Q: The target is a GreA/GreB family elongation factor from Bradyrhizobium: MLPLPAVVLTASDYSRLEKLARVAARQGSIDAMFLLMEIDRATIVPDDTPGIESVAMVGSWVTCSANWSVPRKTVELAWPEDGTSDLDRISVLSRLGAALIGLRAGDQMPYFAAGYMNVVRIESVNRSEPKWPAVALRRR

The starting binder is a nanobody: QLQLVESGGGLVQAGGSMRLSCAASRNVDIPLWGWHRQAPGKQRELVAKIFETYPNYADSVKGRFTISRDNTKNTVYLQMNSLKVEDTAVYYCAAIEWRRPKDYWGQGTQVTVSS

A model of the two together, with the target as the first chain:
């Protein structure tokens, strides 16, 4: 088996994720069990570690592509209690959300979705919504 | 730097069969191979992929095409049966090398299906 990308979490993020995922896993969530496996292998760093904003966490906007897909997508990672009323916001308890947690630009992560194994590649992680790709046309 | 070399394309009659091959220039870990195609005037589309030993196919080719790999030769294959004129395209192999963030593509091989 090929080695997975390293997962990095701050101490406070790990603590909150672990509590969330453990509760959901006891209630039978397979996606929460996947999240627990991911955070169990994390390197835990202090909350004020320089550069931590480049690591995907709740509040991050992650631009990624699955396999060789041409349309990239950009998603915002969110806690389940914050709601997911919009196509761009995904829960950390979703399969894709759990696959992205703790990773950074350049990382490749296999994940199971839609009945198949996929490989997602992270292209960027930002702590604010990125500008629209056709930015010149959206300037007002 | 990884290079992918396709072979096996050419002209074939409708209803016929053809096998494409794609070899990697180095013995490296490639968890995911794919075959794409691009017909004239159309966008490139994924036709088949194989993650480790698990294949997946586009609906348009299910039951007619088979992807397989030989890790000892760093090679992926596409067996194409019951070919149709609409299968005419340039076929490209693609690979994701583990721990390399760059996608790798072959140069393409023409498959022409005549009636």
């Amino acid at each position: 088996m090929l080695p997975l990308p390293a997962v990095v979490l701050t101490a406070s993020d790990y603590s909150r994720l672990e509590k969330l995922a453990r509760v959901a896993a006891r209630q039978g969530s397979i996606d929460a069990m996947f999240l627990l496996m991911e955070i169990d292998r994390a390197t835990i760093v202090p909350d004020d570690t320089p550069g931590i904003e480049s690591v995907a966490m709740v509040g991050s906007w992650v631009t990624c592509s699955a396999n060789w897909s041409v349309p990239r997508k950009t998603v915002e990672l969110a806690w389940p209690e914050d709601g997911t009323s919009d196509l761009d916001r995904i829960s950390v308890l979703s399969r894709l959300g759990a696959a992205l947690i703790g990773l950074r630009a350049g990382d490749q992560m296999p994940y199971f979705a839609a009945g198949y194994m996929n490989v997602v590649r992270i292209e960027s992680v930002n702590r604010s919504e990125p500008k629209w790709p056709a930015v010149a046309l959206r300037r007002r | 730097q990884l290079q992918l070399v396709e072979s096996g394309g050419g002209l074939v009659q409708a209803g016929g069969s053809m096998r494409l091959s794609c070899a990697a220039s180095r013995n490296v870990d490639i968890p995911l191979w794919g075959w794409h195609r691009q017909a004239p005037g159309k966008q490139r589309e994924l036709v088949a992929k194989i993650f480790e030993t698990y294949p997946n196919y586009a609906d348009s080719v299910k039951g007619r095409f088979t992807i397989s790999r030989d890790n000892t030769k760093n090679t992926v294959y596409l067996q194409m049966n019951s070919l149709k004129v609409e299968d005419t395209a340039v076929y490209y192999c693609a690979a994701i090398e583990w721990r390399r963030p760059k996608d790798y593509w072959g140069q393409g091989t023409q498959v022409t299906v005549s009636s």

Where do they meet?

A: The site spans target strand residues Q108 to P110, Y116 to V119 and R121, plus loop residues including L2, P3, N67 and W68. The binder uses all three CDR loops and part of its framework. Numbering is sequential along each chain, with no antibody scheme. All structures and binding outcomes here are computational estimates, and none has been measured.

Q: Before I order D29→E + W33→Y, does it hurt binding?

A: No, it is predicted to help. Binder position 29 in CDR1 still rests against target L2, and position 33 still only grazes target W68. These contacts don't explain the gain, and neither substitution can be credited alone. This candidate becomes the template, the design to build on and compare against.

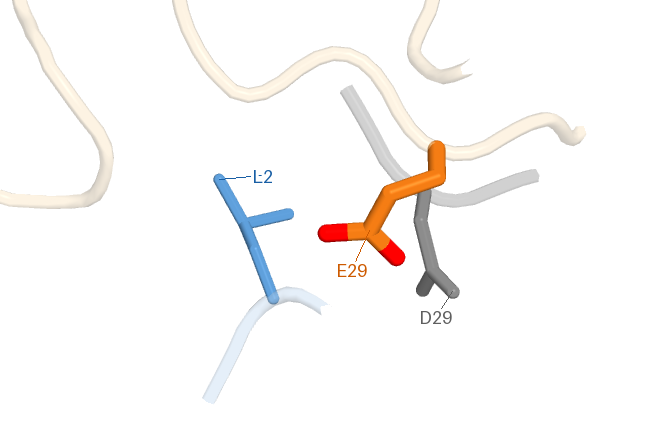
D29→E beside target L2, with the old side chain gray, the new one orange and the target blue. The close-ups each come from a single predicted structure, whose polar contacts are dashed; the text follows the consensus of the predictions, so the two can differ.

Q: Does Y33→M + I96→D tighten or loosen the modelled complex?

A: It loosens it greatly, leaving no reliable pose. The template's I96, in CDR3, lies against target W68 and V119. A charge on that greasy patch is probably costly, though Y33→M may contribute.

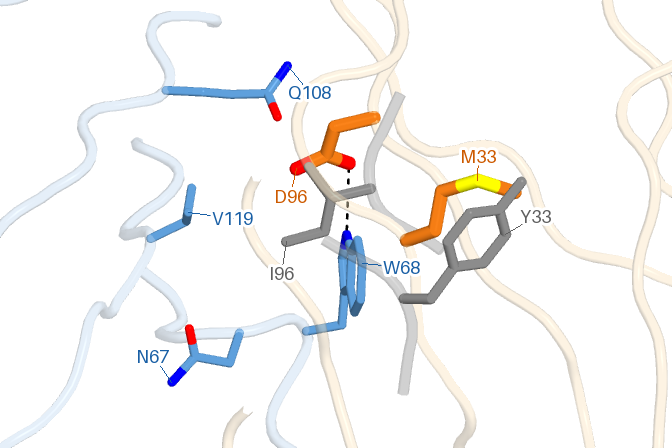
Y33→M + I96→D with target N67, W68, Q108 and V119.

Q: Is the binder worse than the template after A94→L?

A: Yes, it is predicted to bind far worse. Binder A94 sits against target W68, and the leucine candidate cannot be placed with confidence. There may be room for little more than alanine's methyl group.

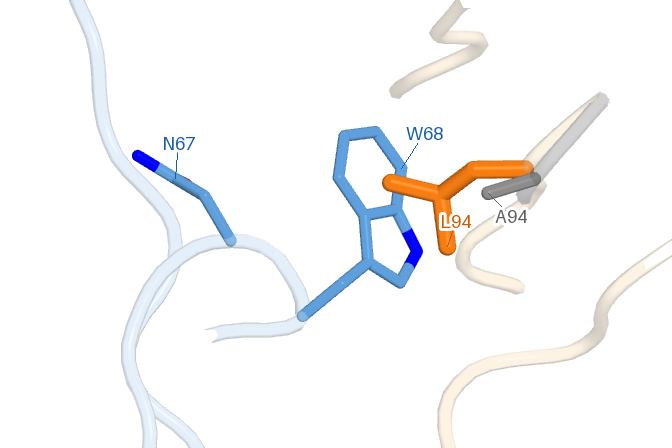
A94→L laid onto the template's pose, with target N67 and W68.

Q: Evaluate E52→G + I96→L: better, worse or equivalent?

A: A much worse binder in the prediction, with no dependable pose. In the template, E52 brushes target L2, while I96 meets target W68 and V119. Leucine's different branching may fit poorly, or glycine may make CDR2 too flexible; the pair doesn't separate these effects.

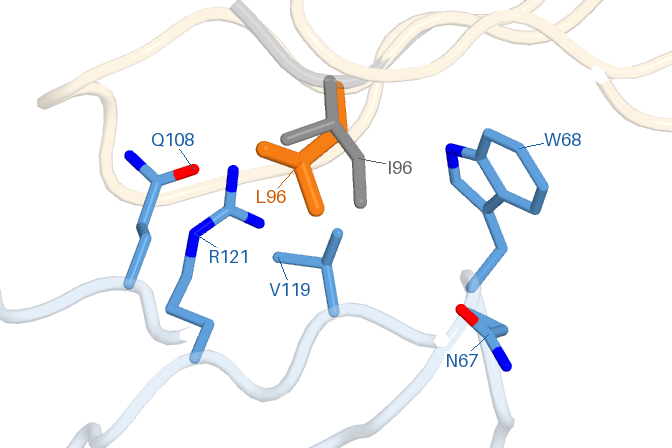
I96→L with target N67, W68, Q108, V119 and R121.

Q: Does L32→T + D103→A hold onto the target as well as before?

A: No, its predicted hold is far weaker and its placement uncertain. Binder L32 nestles against target N67, W68 and V119, while binder D103 touches W68 and forms a salt bridge with target R121. Losing either the nonpolar bulk or the charge could be responsible.

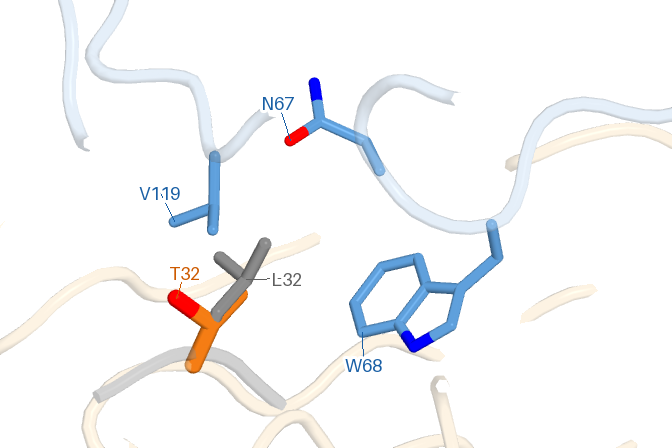
L32→T laid onto the template's pose, with target N67, W68 and V119.

Q: Would Y54→S hurt binding?

A: No, it improves predicted binding, and this candidate becomes the template. Neither residue at this CDR2 position keeps steady contact with the target, so the effect is presumably indirect. In CDR3, W98 takes over backbone hydrogen bonding to target Q108 from R99 and R100, and also reaches target M109. Binder P101 gains contact with Q108, while R99 leaves target P3.

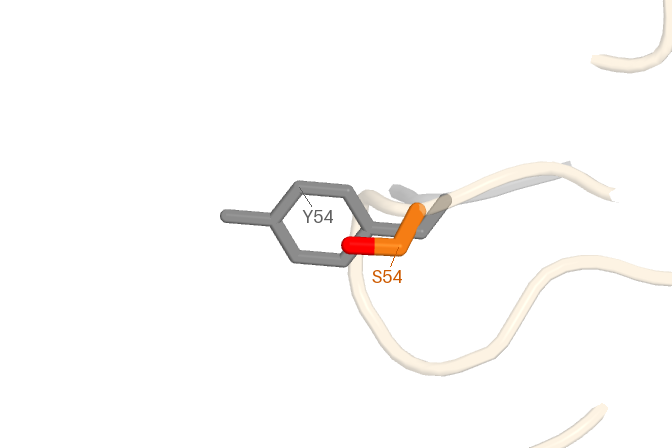
Y54→S, with no target residue near enough to draw.

Q: In the model, does F51→M tighten or loosen the complex?

A: It loosens it sharply, and no convincing pose emerges. Binder F51 in CDR2 covers target P110, M117 and V119. Methionine is also hydrophobic, which suggests that the ring's flat, rigid shape matters.

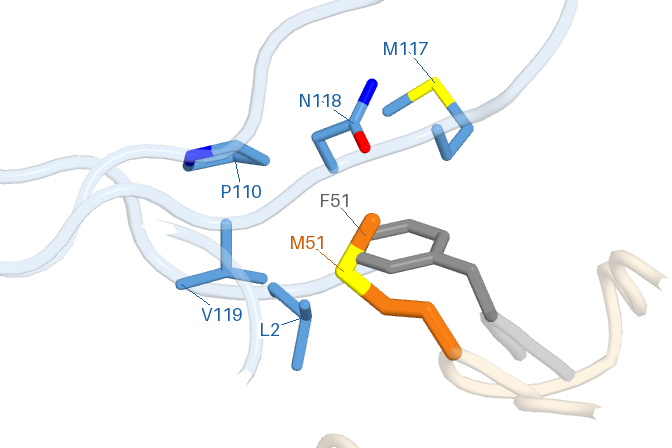
F51→M with target L2, P110, M117, N118 and V119.

Q: Is the binder any worse after E52→K?

A: No, it is expected to bind about the same, and the template keeps E52. Both side chains only skim target L2, which may be why reversing the charge is tolerated. Binder P101 stops packing against target R121 at no evident cost.

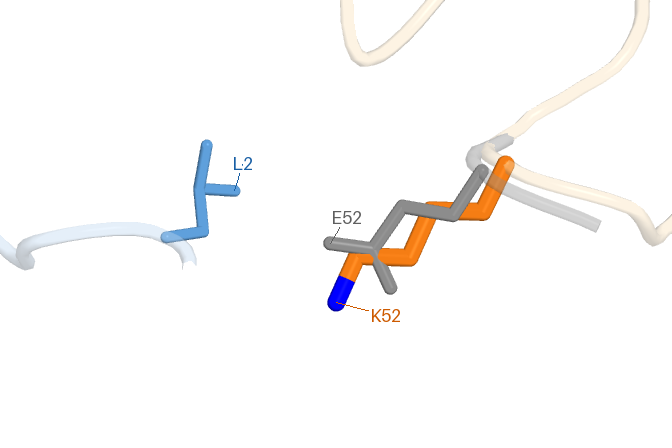
E52→K beside target L2.

Q: How does K102→A rate: better, worse or equivalent?

A: Far worse, as computed. Binder K102 hydrogen bonds through its backbone to target R121, which alanine hardly reaches. Binder P101 also loses its packing against target Q108 and R121, although new contacts form elsewhere. Since alanine has the same backbone atoms, lysine may help by shaping CDR3.

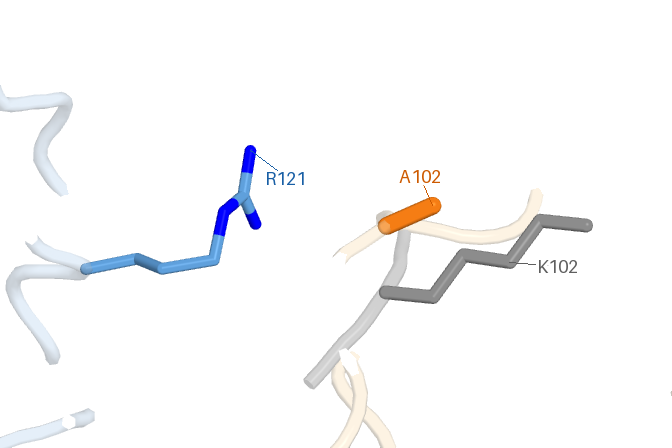
K102→A beside target R121.

Q: Does the L32→V candidate hold on as well as the template?

A: No, it is predicted to hold far less well, without a settled pose. Valine stays nonpolar but is shorter and branches nearer the backbone, so it probably cannot span target N67, W68 and V119 as leucine does.

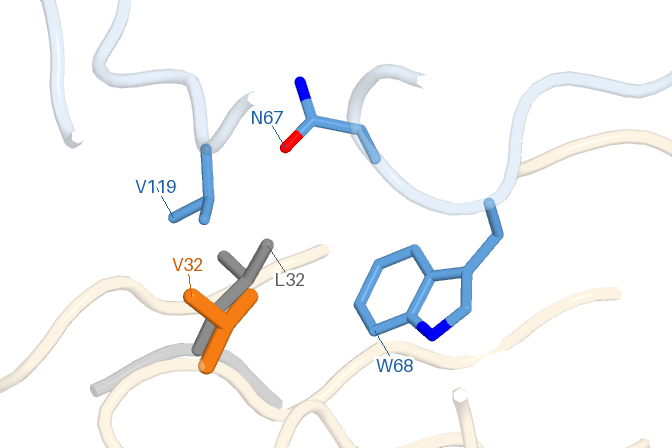
L32→V with target N67, W68 and V119.

Q: If I order P101→S, should I expect binding to suffer?

A: Yes, predicted binding suffers badly. Binder P101 lies against target Q108 and R121 and makes a backbone hydrogen bond to R121; serine keeps only a glancing contact with R121. Binder W98 also loses target M109. Proline's rigidity plausibly holds CDR3 in a useful shape.

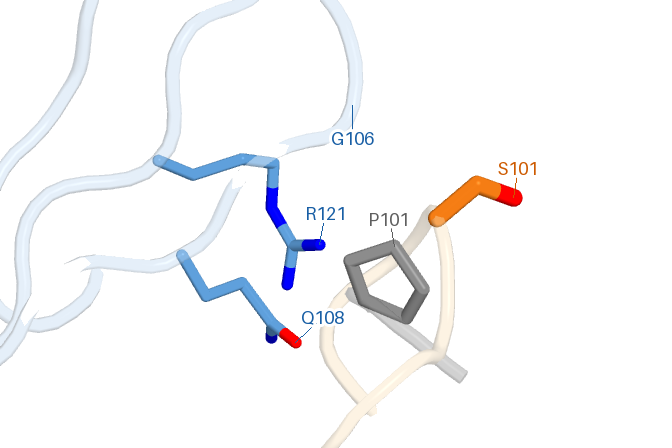
P101→S with target G106, Q108 and R121.

Q: Is the modelled complex tighter or looser with Y33→N?

A: Much looser. Either residue scarcely meets target W68, but binder W98 loses its hydrogen bonds to target P3 and Q108 and its contact with target M109. An aromatic ring at position 33 may support CDR3 from within the binder.

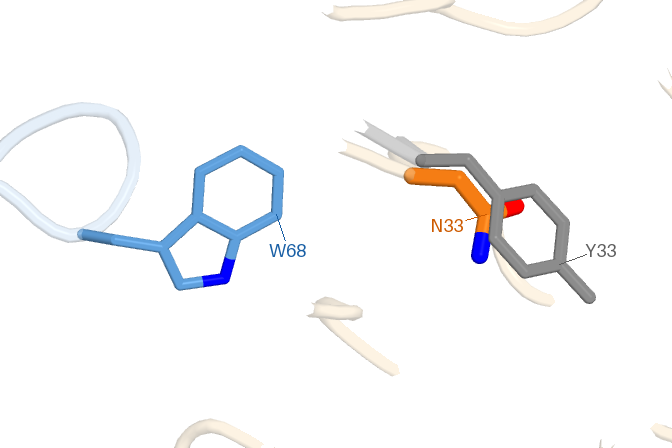
Y33→N beside target W68.

Q: Does W98→Y make a worse binder than the template?

A: Yes, far worse by prediction, with no trustworthy pose. Binder W98 contacts target L2, P3, Q108, M109 and P110, and hydrogen bonds to the P3 backbone. Tyrosine's smaller ring probably cannot reproduce that coverage or bonding geometry.

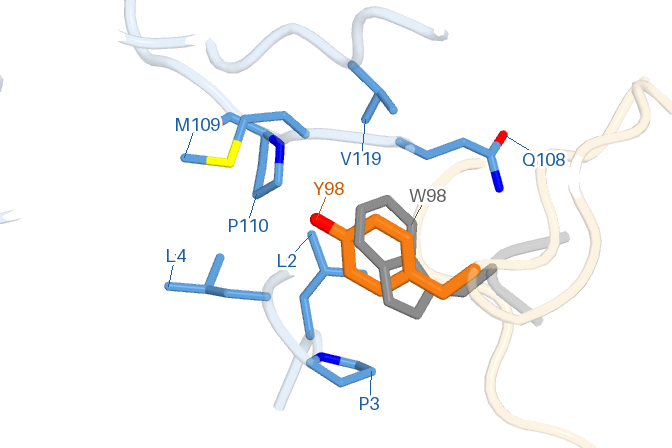
W98→Y with target residues including L2, P3, Q108, M109 and P110.

Q: Evaluate P101→Q + D103→M against the template.

A: A far worse predicted binder, whose position on the target is unresolved. Both original residues engage target R121. The pair removes proline's constraint and aspartate's salt bridge together, and either loss could matter.

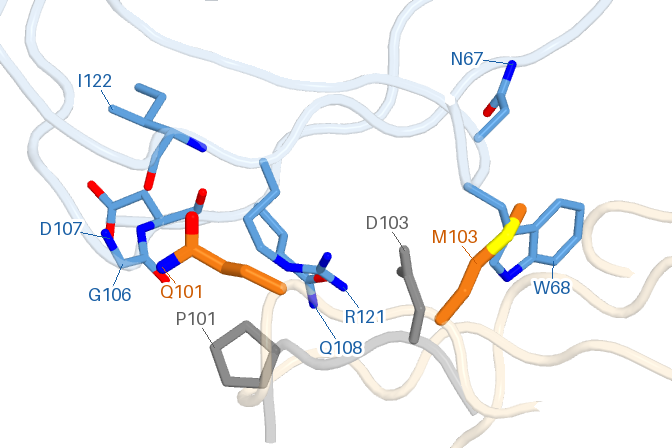
P101→Q + D103→M laid onto the template's pose, with target residues including W68, Q108 and R121.

Q: With P31→V + K102→Q, does the binder keep its hold?

A: No, the modelled hold is much weaker, with no clear pose. In the template, P31 touches target L2 and the K102 backbone bonds to target R121. K102→A suggests that position 102 is sensitive, but the share due to P31→V is unknown.

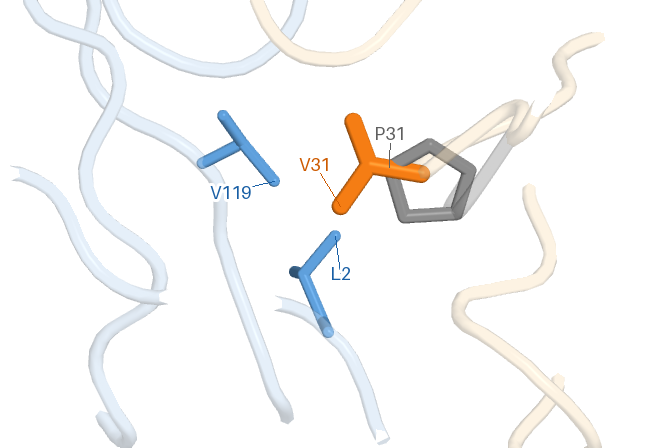
P31→V with target L2 and V119.

Q: Before I96→Y + D103→I goes on the order sheet, does it hurt binding?

A: Yes, severely in the prediction, which yields no credible pose. Tyrosine may crowd target W68 and V119, and isoleucine cannot form the salt bridge to target R121. Neither effect is isolated.

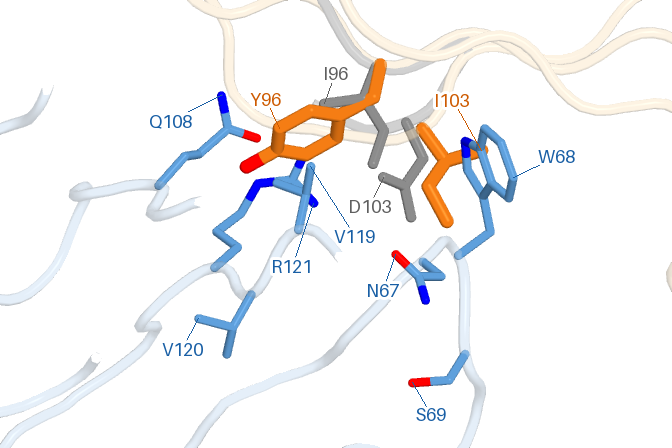
I96→Y + D103→I laid onto the template's pose, with target residues including W68, V119 and R121.

Q: Does E29→L tighten or loosen the computed complex?

A: It tightens it, and this candidate becomes the template. Binder E29 by now only brushes target L2 and P3, whereas leucine settles against both, probably because a nonpolar side chain suits them better. Backbone bonding to target Q108 also shifts from binder W98 to R99 and R100. The same shift accompanies Y33→N, so alone it says little about the outcome.

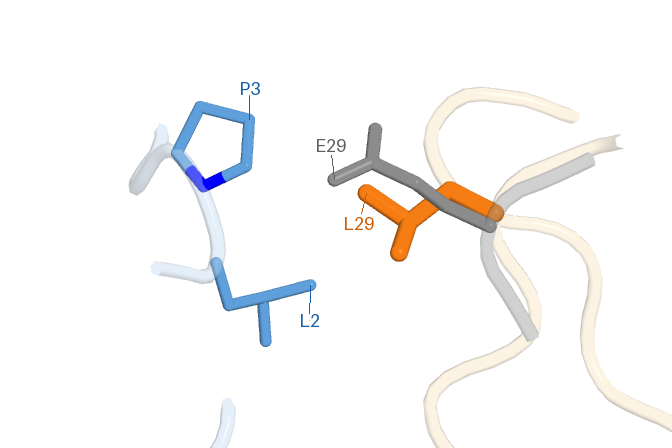
E29→L with target L2 and P3.

Q: Which design ranks best overall?

A: The one carrying D29→L + W33→Y + Y54→S, which has a confidently modelled interface and is predicted to bind far better than the start: QLQLVESGGGLVQAGGSMRLSCAASRNVLIPLYGWHRQAPGKQRELVAKIFETSPNYADSVKGRFTISRDNTKNTVYLQMNSLKVEDTAVYYCAAIEWRRPKDYWGQGTQVTVSS

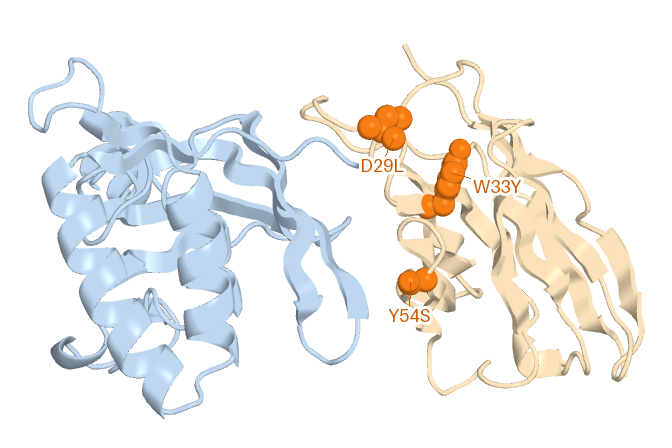
The whole final complex, with the target pale blue, the binder pale orange and side chains that differ from the start as orange spheres.

Q: What does this target want from a binder?

A: The predictions favor closely fitted nonpolar side chains: binder L29 against target L2 and P3, binder W98 between that loop and target Q108 to P110, and binder F51 over target P110, M117 and V119. Around target W68, they favor the binder's L32 and a small A94, alongside framework H36, L46 and W105. Binder I96, and D103 with its salt bridge to target R121, look worth keeping, though that evidence comes only from paired substitutions.

They also favor binder Y33, S54, P101 and K102, probably in part for loop shape, while position 52 accepts glutamate or lysine. They argue against adding bulk at 94, shortening 32, relaxing the proline at 101, or assuming that a chemically similar residue can replace F51 or W98.